# Editing a nanobody against Gar1

The target was Gar1, an archaeal H/ACA RNA-protein complex protein.

Target sequence: MKTVGVLTAISRRGELIVKLKEEYRGEKVAFDFRGTPVGEVRRVTGPVNSPYLILRCLLKDPNQLNRLLGRELFLGPESVKRRRVRRKLKESERDGRRRL

Starting nanobody, numbered sequentially: EVQLVESGGGLVRAGGSLRLSCAASLRNPEIVIFRRGWFRQDPGKEREFVAAISWFADFTSYPDSVKGRFTISKDNARNAVYLQMNNLKPEDTAVYYCAVKGYILPLGEEKDYWGQGTQVTVSS

The two are predicted to dock like this:
Amino acid sequence: MKTVGVLTAISRRGELIVKLKEEYRGEKVAFDFRGTPVGEVRRVTGPVNSPYLILRCLLKDPNQLNRLLGRELFLGPESVKRRRVRRKLKESERDGRRRL
Amino acid sequence: EVQLVESGGGLVRAGGSLRLSCAASLRNPEIVIFRRGWFRQDPGKEREFVAAISWFADFTSYPDSVKGRFTISKDNARNAVYLQMNNLKPEDTAVYYCAVKGYILPLGEEKDYWGQGTQVTVSS
């Protein structure tokens, strides 16, 4: 089971504000739809069943970041081995000669 | 750190099929493996991308040379990735390498980890 949130805002200090539709399970990194790391979780606030995550931004290019506003981000991995891995979804990358 | 073990290579006739497997073992909890894939290499040539899959998003990627014939898949419970290769051609003959990309916490870098490779030989 994957944890999904929406990038709702970017703070004046450049932090990513991500709203989860479910409870936070201790994931430390957020990824875009291609699987690229975009943020590290720093704080959790708001309701337990639908919190906001405050992330340090890992992206340097403001255009790349702006294109993610309003989009889904994917969190992982769940905190700790106690939770069993759930089914996963596929990821595609089109460039045939790029590094992995 | 990260160890990758490929299996499933071998000799097969053109038109045949093989399924490659790659199991990952991880001894450092601060490494987040977020992308996995397969590359192949003929002697004397550059390593060629074959397939990739994200671990936390729903994306797969293939070059035109294998699209429609090869399928990458994953099993989170076994921490494994697979490559189903159908309708194999002599041109597919190569050493196939499993690779993963990790993000190293807390403020770490991205790093690639490679397996030792498994030989696939497709005869006419």

Every structure and outcome described here was computed, and none was measured in an experiment.

## CDR1 and CDR2 beside Gar1's F33 and R34

The first variant was R35M/F59D. In the starting nanobody, R35 of CDR1 hydrogen-bonded to the backbone of Gar1's R34, while F59 of CDR2 lay against Gar1's F33 and R34. Predicted affinity fell sharply, and the starting design remained the incumbent, the best so far and the basis for the next variant. No reliable pose emerged. Methionine cannot replace arginine's hydrogen bond, and aspartate lacks an aromatic face, so either edit could have been responsible.

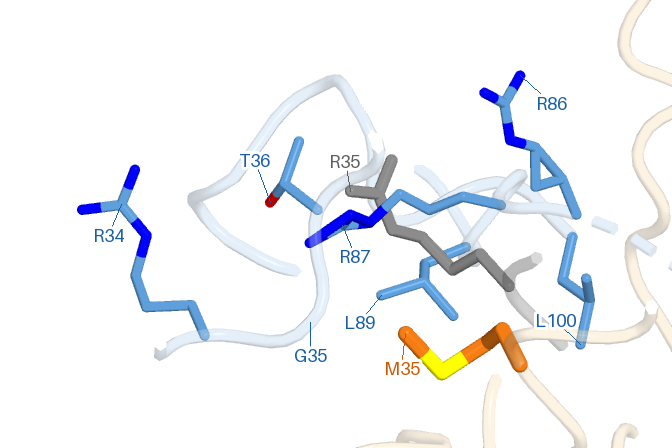
R35M near Gar1's R34, G35 and T36, with the old side chain in gray, the new in orange and target residues in blue. In every panel, a dashed line is a polar contact in that particular model; the text follows the consensus of the predictions, so the two can differ.

G37F/T60D changed a CDR1 glycine and a CDR2 threonine, neither in steady contact with Gar1. Predicted affinity decreased greatly, and the nanobody could not be placed with confidence. Lost contacts do not explain this, though a large ring in place of glycine may have disturbed the nanobody's own fold.

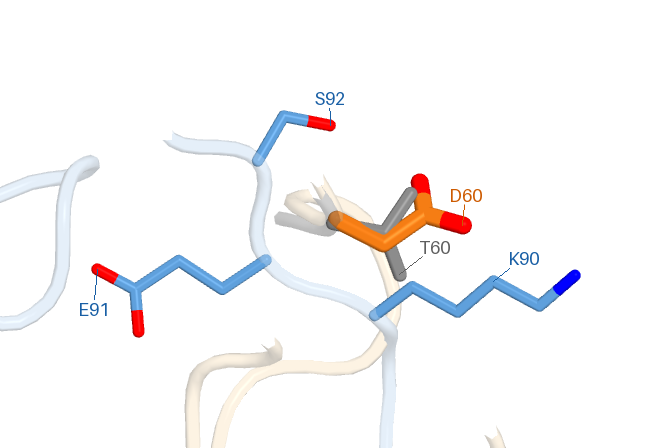
T60D, overlaid on the incumbent's pose, with Gar1's K90, E91 and S92.

## The aromatic contacts along Gar1's strands

D58N/Y103S edited two loops. D58 in CDR2 only grazed Gar1's K2, whereas Y103 in CDR3 rested on Gar1's V29, P37, E40 and L58 and hydrogen-bonded to that glutamate. The pair was expected to reduce affinity severely, and it gave no dependable pose. Serine is probably too short to cover the surface that tyrosine spanned, although the lost charge at position 58 may also have mattered.

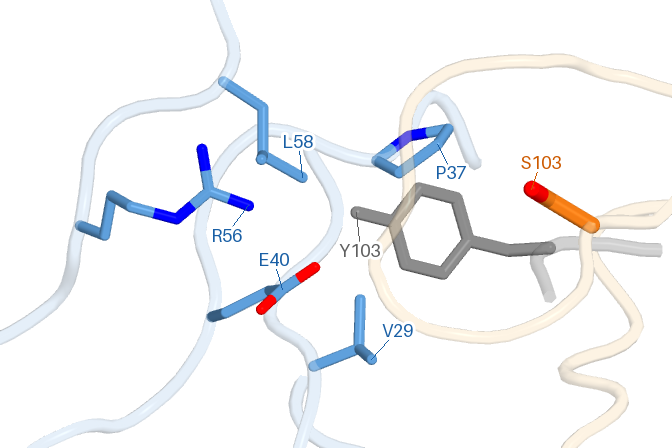
Y103S among Gar1's V29, P37, E40 and L58.

F56W/A57W enlarged two CDR2 neighbours. F56 had touched Gar1's F31, G76 and P77, and A57 had sat against Gar1's F33 and F74. Predicted affinity fell steeply, leaving the binding mode uncertain. Two adjacent tryptophans were plausibly more than this surface could accommodate.

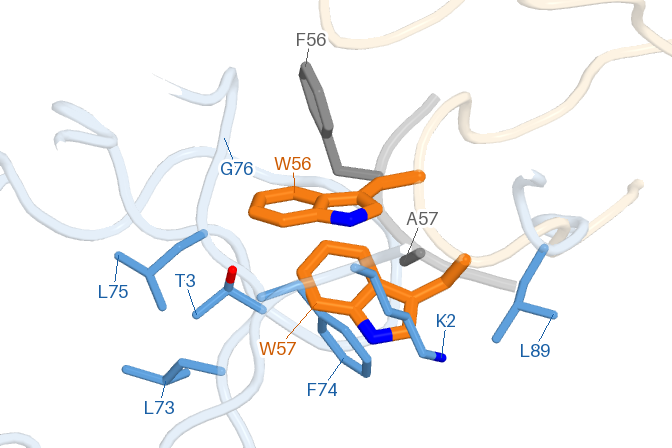
F56W/A57W near Gar1's K2, F74 and G76.

F56Y/F59Y added a hydroxyl to each of two CDR2 rings, the first lying on Gar1's F31, G76 and P77, the second on its F33 and R34. Predicted affinity rose greatly, and this variant became the incumbent. In a shifted pose, Y56 kept the same partners, Y59 both touched and hydrogen-bonded to Gar1's R34, and the nanobody's R35 gained a hydrogen bond to Gar1's T36. Keeping the rings while adding polar bonds probably helped, but neither edit was tested alone.

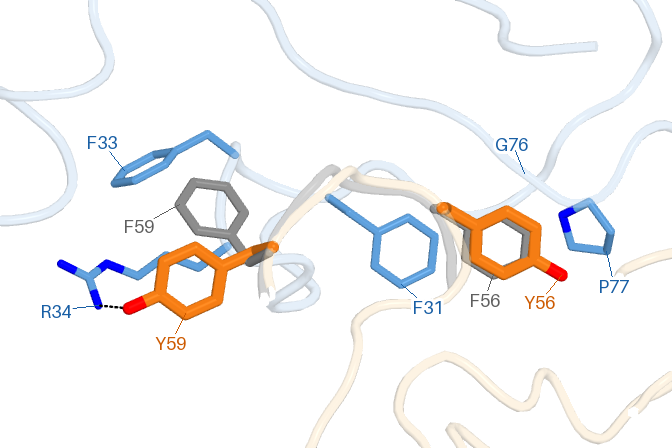
F56Y/F59Y with Gar1's F31, F33, R34, G76 and P77.

Next came F34N/Y56L. F34 in CDR1 had covered Gar1's F31 and P37, and Y56 had shared that F31 while also meeting Gar1's G76 and P77. A large decrease in predicted affinity followed, with no trustworthy pose. Removing both rings likely left the target's phenylalanine poorly covered.

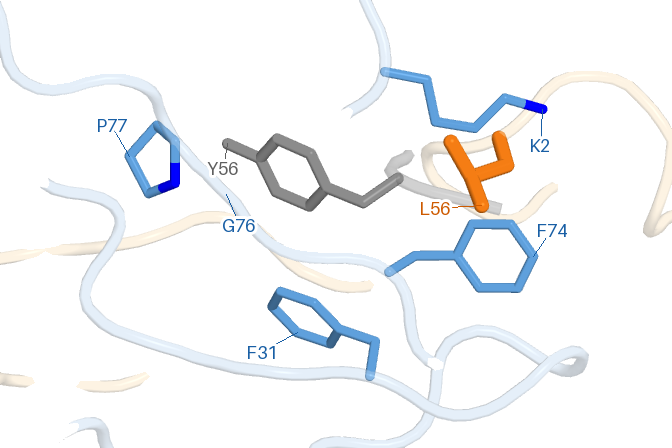
Y56L beside Gar1's F31, G76 and P77.

P29I/V100D altered two light contacts: P29 in CDR1 brushed Gar1's R82, and V100 in CDR3 brushed Gar1's L100. Predicted affinity fell far below the incumbent's, and the pose was unresolved. Such faint contacts explain little. Proline may have shaped its loop, or aspartate may have brought charge into a nonpolar spot.

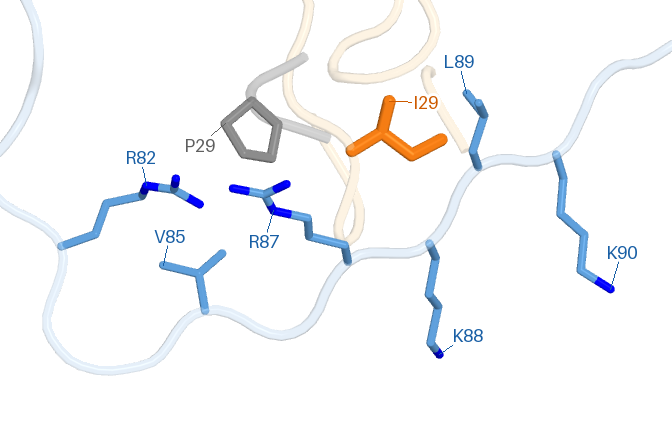
P29I near Gar1's R82, V85 and L89.

In F34W/L105F, larger side chains replaced F34, which lay on Gar1's F31 and P37, and CDR3's L105, which lay along Gar1's K28. This was expected to reduce affinity substantially. No convincing complex was modelled, so crowding at either site is only a possible cause.

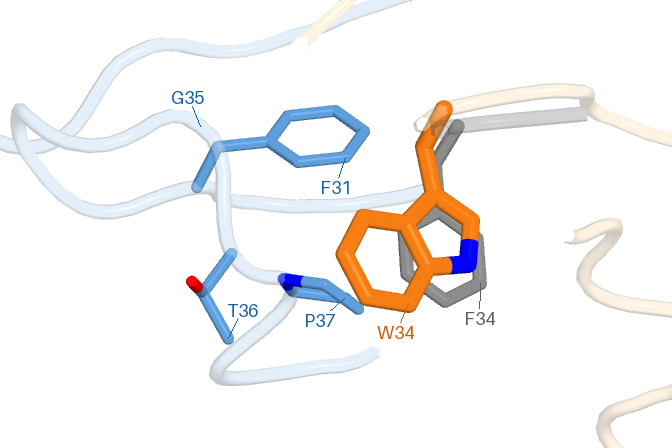
F34W with Gar1's F31, G35, T36 and P37.

N28I/V32M stayed within CDR1, where N28 had no stable partner and V32 touched Gar1's P77. Predicted affinity decreased sharply, without a reliable pose. A long, flexible methionine may fit against the proline less well than a β-branched residue, or the asparagine may have supported the loop.

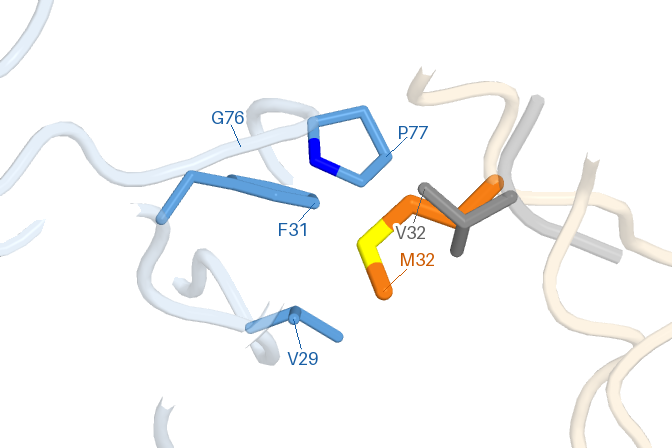
V32M near Gar1's V29, F31 and P77.

A57Y/Y103F put a ring where alanine had met Gar1's F33 and F74, and took the hydroxyl from the tyrosine that hydrogen-bonded to Gar1's E40. Predicted affinity fell heavily, and the nanobody's placement became uncertain. Phenylalanine cannot make that bond, but excess bulk at position 57 is an equally plausible explanation.

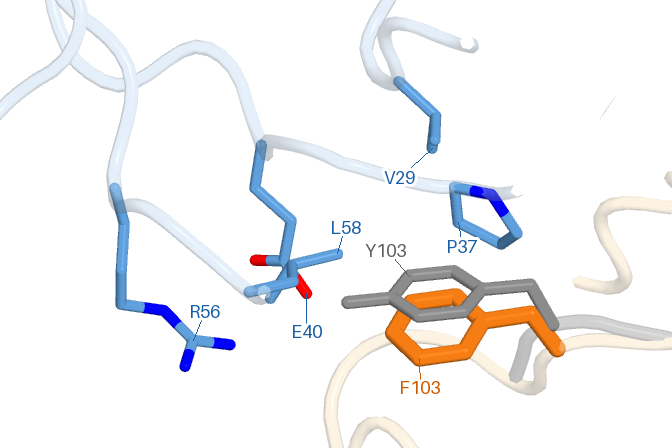
Y103F beside Gar1's V29, E40, R56 and L58.

Y56I/Y103W replaced the tyrosine on Gar1's F31, G76 and P77 along with the one on its V29, P37, E40 and L58. The result was a steep decrease in predicted affinity and no credible pose. Isoleucine lacks a flat ring, and tryptophan holds its hydrogen-bond donor in a different place from tyrosine, so hydrophobicity alone was probably insufficient.

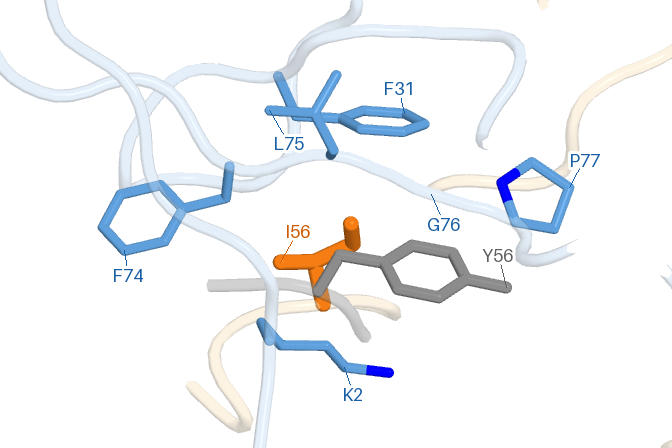
Y56I with Gar1's F31, F74, G76 and P77.

F34G/Y103D removed both rings that met Gar1's P37, one also touching its F31 and the other bonding to its E40. The edits were expected to reduce affinity greatly, and no pose could be trusted. Besides giving up nonpolar surface, the variant may have set a negative charge against the target's glutamate.

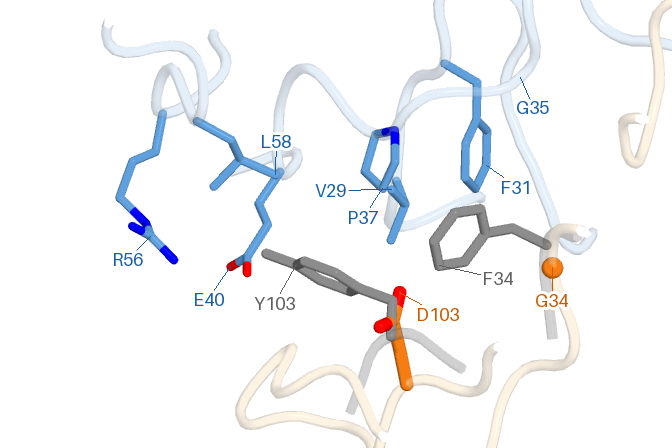
F34G/Y103D near Gar1's F31, P37, E40 and R56.

V32I/S54A lengthened the CDR1 valine on Gar1's P77 and removed the hydroxyl from a CDR2 serine that skimmed Gar1's R34 and G35. Predicted affinity increased, and both edits were carried into the new incumbent. The pose shifted: I32 reached Gar1's V29 as well as P77, A54 remained a marginal contact, and the nanobody's R35 regained its bond to the backbone of Gar1's R34. Isoleucine may have filled more space while keeping valine's branching, though S54A could share the credit.

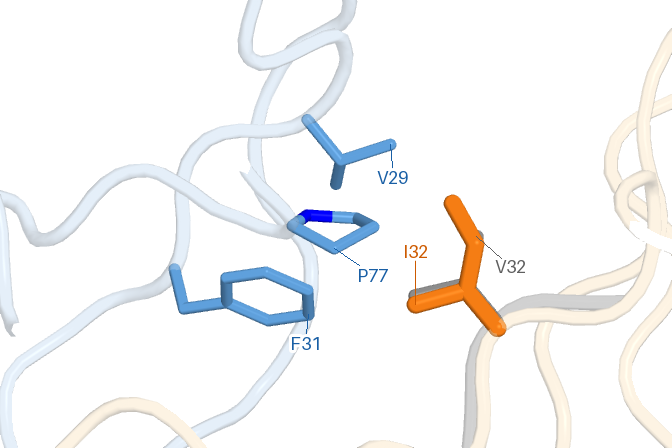
V32I with Gar1's V29, F31 and P77.

## Around Gar1's terminal L100

A57Y/A99W enlarged two alanines, one against Gar1's F33 and F74 and the other, in CDR3, just within reach of Gar1's L100. Predicted affinity fell sharply, with no well-defined pose. Every variant with a ring at position 57 had now fared badly, which suggested limited room there, although each carried a second edit.

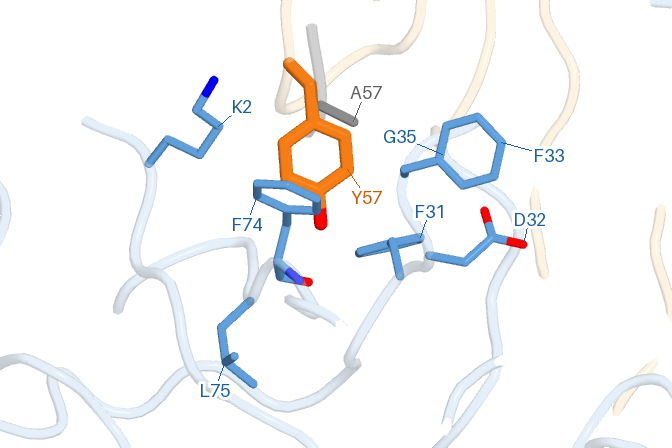
A57Y beside Gar1's K2, F33 and F74.

R35A/G102A shortened the arginine that by now hydrogen-bonded to Gar1's T36 and to the backbone of its R34 and L100, while also leaning on that leucine. G102 in CDR3 had no consistent contact. Predicted affinity decreased. The nanobody took a different pose, in which neither alanine held steadily to Gar1. Losing the arginine's bonds is the likelier cause, but replacing glycine could also have constrained CDR3.

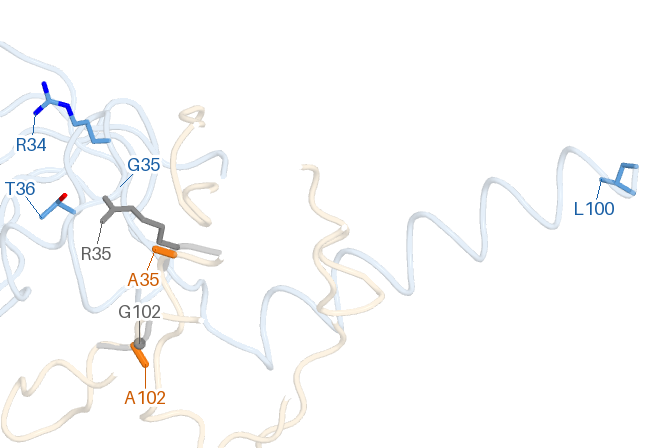
R35A/G102A with Gar1's R34, G35, T36 and L100.

F34Y/V100Q added a hydroxyl to the ring on Gar1's F31 and P37, and put glutamine in place of the valine grazing Gar1's L100. Predicted affinity was essentially unchanged, so the incumbent stayed. In a shifted pose, Y34 kept both partners and added Gar1's G35, Q100 made no steady contact, and the nanobody's F49 lost its contact with Gar1's R98. Tyrosine thus seemed tolerated at position 34, though a gain and a loss may have cancelled.

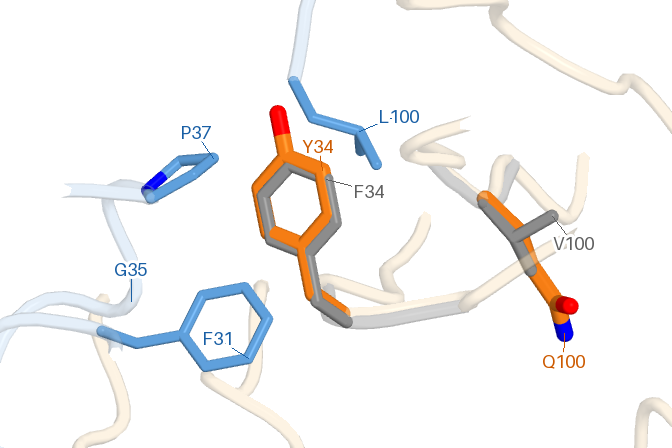
F34Y/V100Q with Gar1's F31, G35, P37 and L100.

R36Q/K101L removed two positive charges near Gar1's L100, which R36 of CDR1 brushed and K101 of CDR3 lay against. Predicted affinity decreased greatly. Q36 and L101 kept equivalent contacts, but the pose shifted and the nanobody's Y59 came away from Gar1's F33. The local contacts do not account for so large a change. Because L100 ends the modelled target chain, the charges may have complemented its terminal carboxylate.

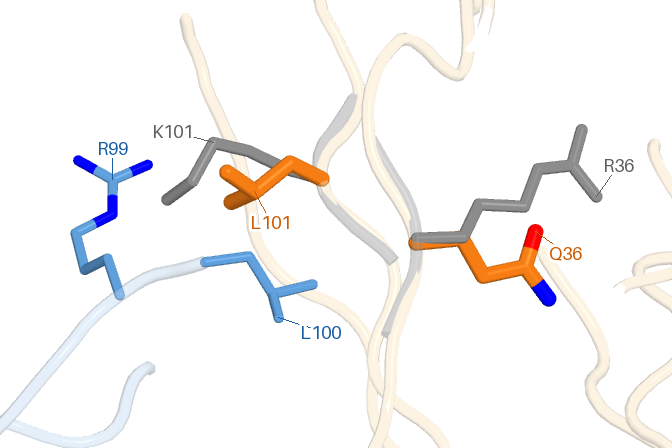
R36Q/K101L near Gar1's R99 and L100.

## The surface around Gar1's F31, F33 and F74

A57T/P106R changed the alanine on Gar1's F33 and F74 and a CDR3 proline that scarcely reached Gar1's E40. The pair was expected to enhance affinity, and it became the incumbent. T57 kept both phenylalanine contacts, hydrogen-bonded to the backbone of Gar1's F33 and used its own backbone to bond to Gar1's K2. R106 had no steady partner.

As the pose shifted, the nanobody's D58 settled against Gar1's K2, and L105 against Gar1's E40. R35 traded its bond to Gar1's T36 for one to the backbone of Gar1's G35, while Y103 stopped packing against Gar1's P37 and E40. Threonine probably suited the site by adding a hydroxyl with little bulk, though removing the proline may also have contributed.

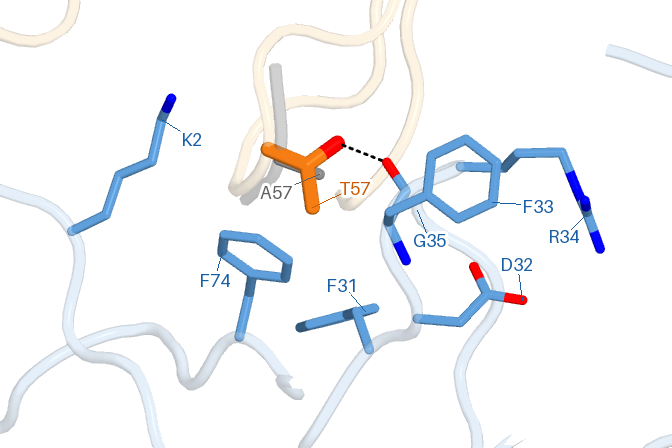
A57T with Gar1's K2, F33 and F74.

F34V/Y113I replaced the ring on Gar1's F31 and P37 and a CDR3 tyrosine with no lasting target contact. Predicted affinity fell steeply. V34 still touched both partners, but the pose shifted and the nanobody's D58 no longer rested against Gar1's K2. Valine may have covered the patch less fully than a ring, or Y113 may have supported CDR3 from within.

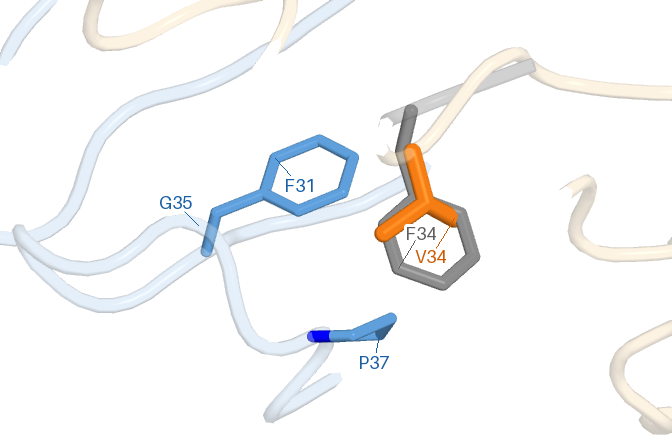
F34V beside Gar1's F31, G35 and P37.

## The whole interface

The best design overall carried V32I/S54A/F56Y/A57T/F59Y/P106R. Its predicted affinity was far above that of the start, and its interface was modelled with confidence.

Final sequence: EVQLVESGGGLVRAGGSLRLSCAASLRNPEIIIFRRGWFRQDPGKEREFVAAIAWYTDYTSYPDSVKGRFTISKDNARNAVYLQMNNLKPEDTAVYYCAVKGYILRLGEEKDYWGQGTQVTVSS

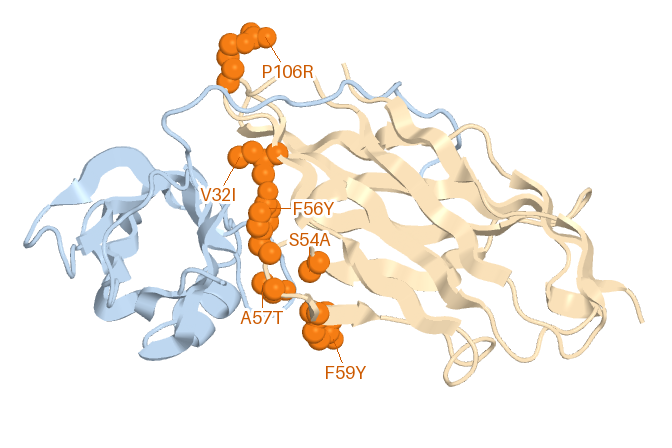
The final complex, with Gar1 in pale blue, the nanobody in pale orange and side chains that differ from the start as orange spheres.

The predictions favoured a binder that covers Gar1's nonpolar surface with single aromatic rings and adds hydrogen bonds around them. That meant phenylalanine or tyrosine at nanobody position 34, over Gar1's F31 and P37, with tyrosine at 56 on Gar1's F31, G76 and P77 and at 59 on its F33 and R34. Tyrosine was also favoured at 103, where it finally lay on Gar1's V29 and L58 and hydrogen-bonded to its E40 and R56.

Beside the rings, the models preferred compact, branched side chains: isoleucine at 32 against Gar1's V29 and P77, threonine at 57 against its F33 and F74, and leucine at 105 along its K28 and E40. They also favoured keeping the nanobody's R35 for bonds to the target backbone, D58 for a salt bridge with Gar1's K2, and the R36 and K101 pair near Gar1's L100.

The predictions argued against large rings at 57, tryptophan or non-aromatic residues at 34, 56 and 103, and the removal of positive charge near the target's chain end. Because every variant carried two edits, each of these preferences is an inference from paired changes.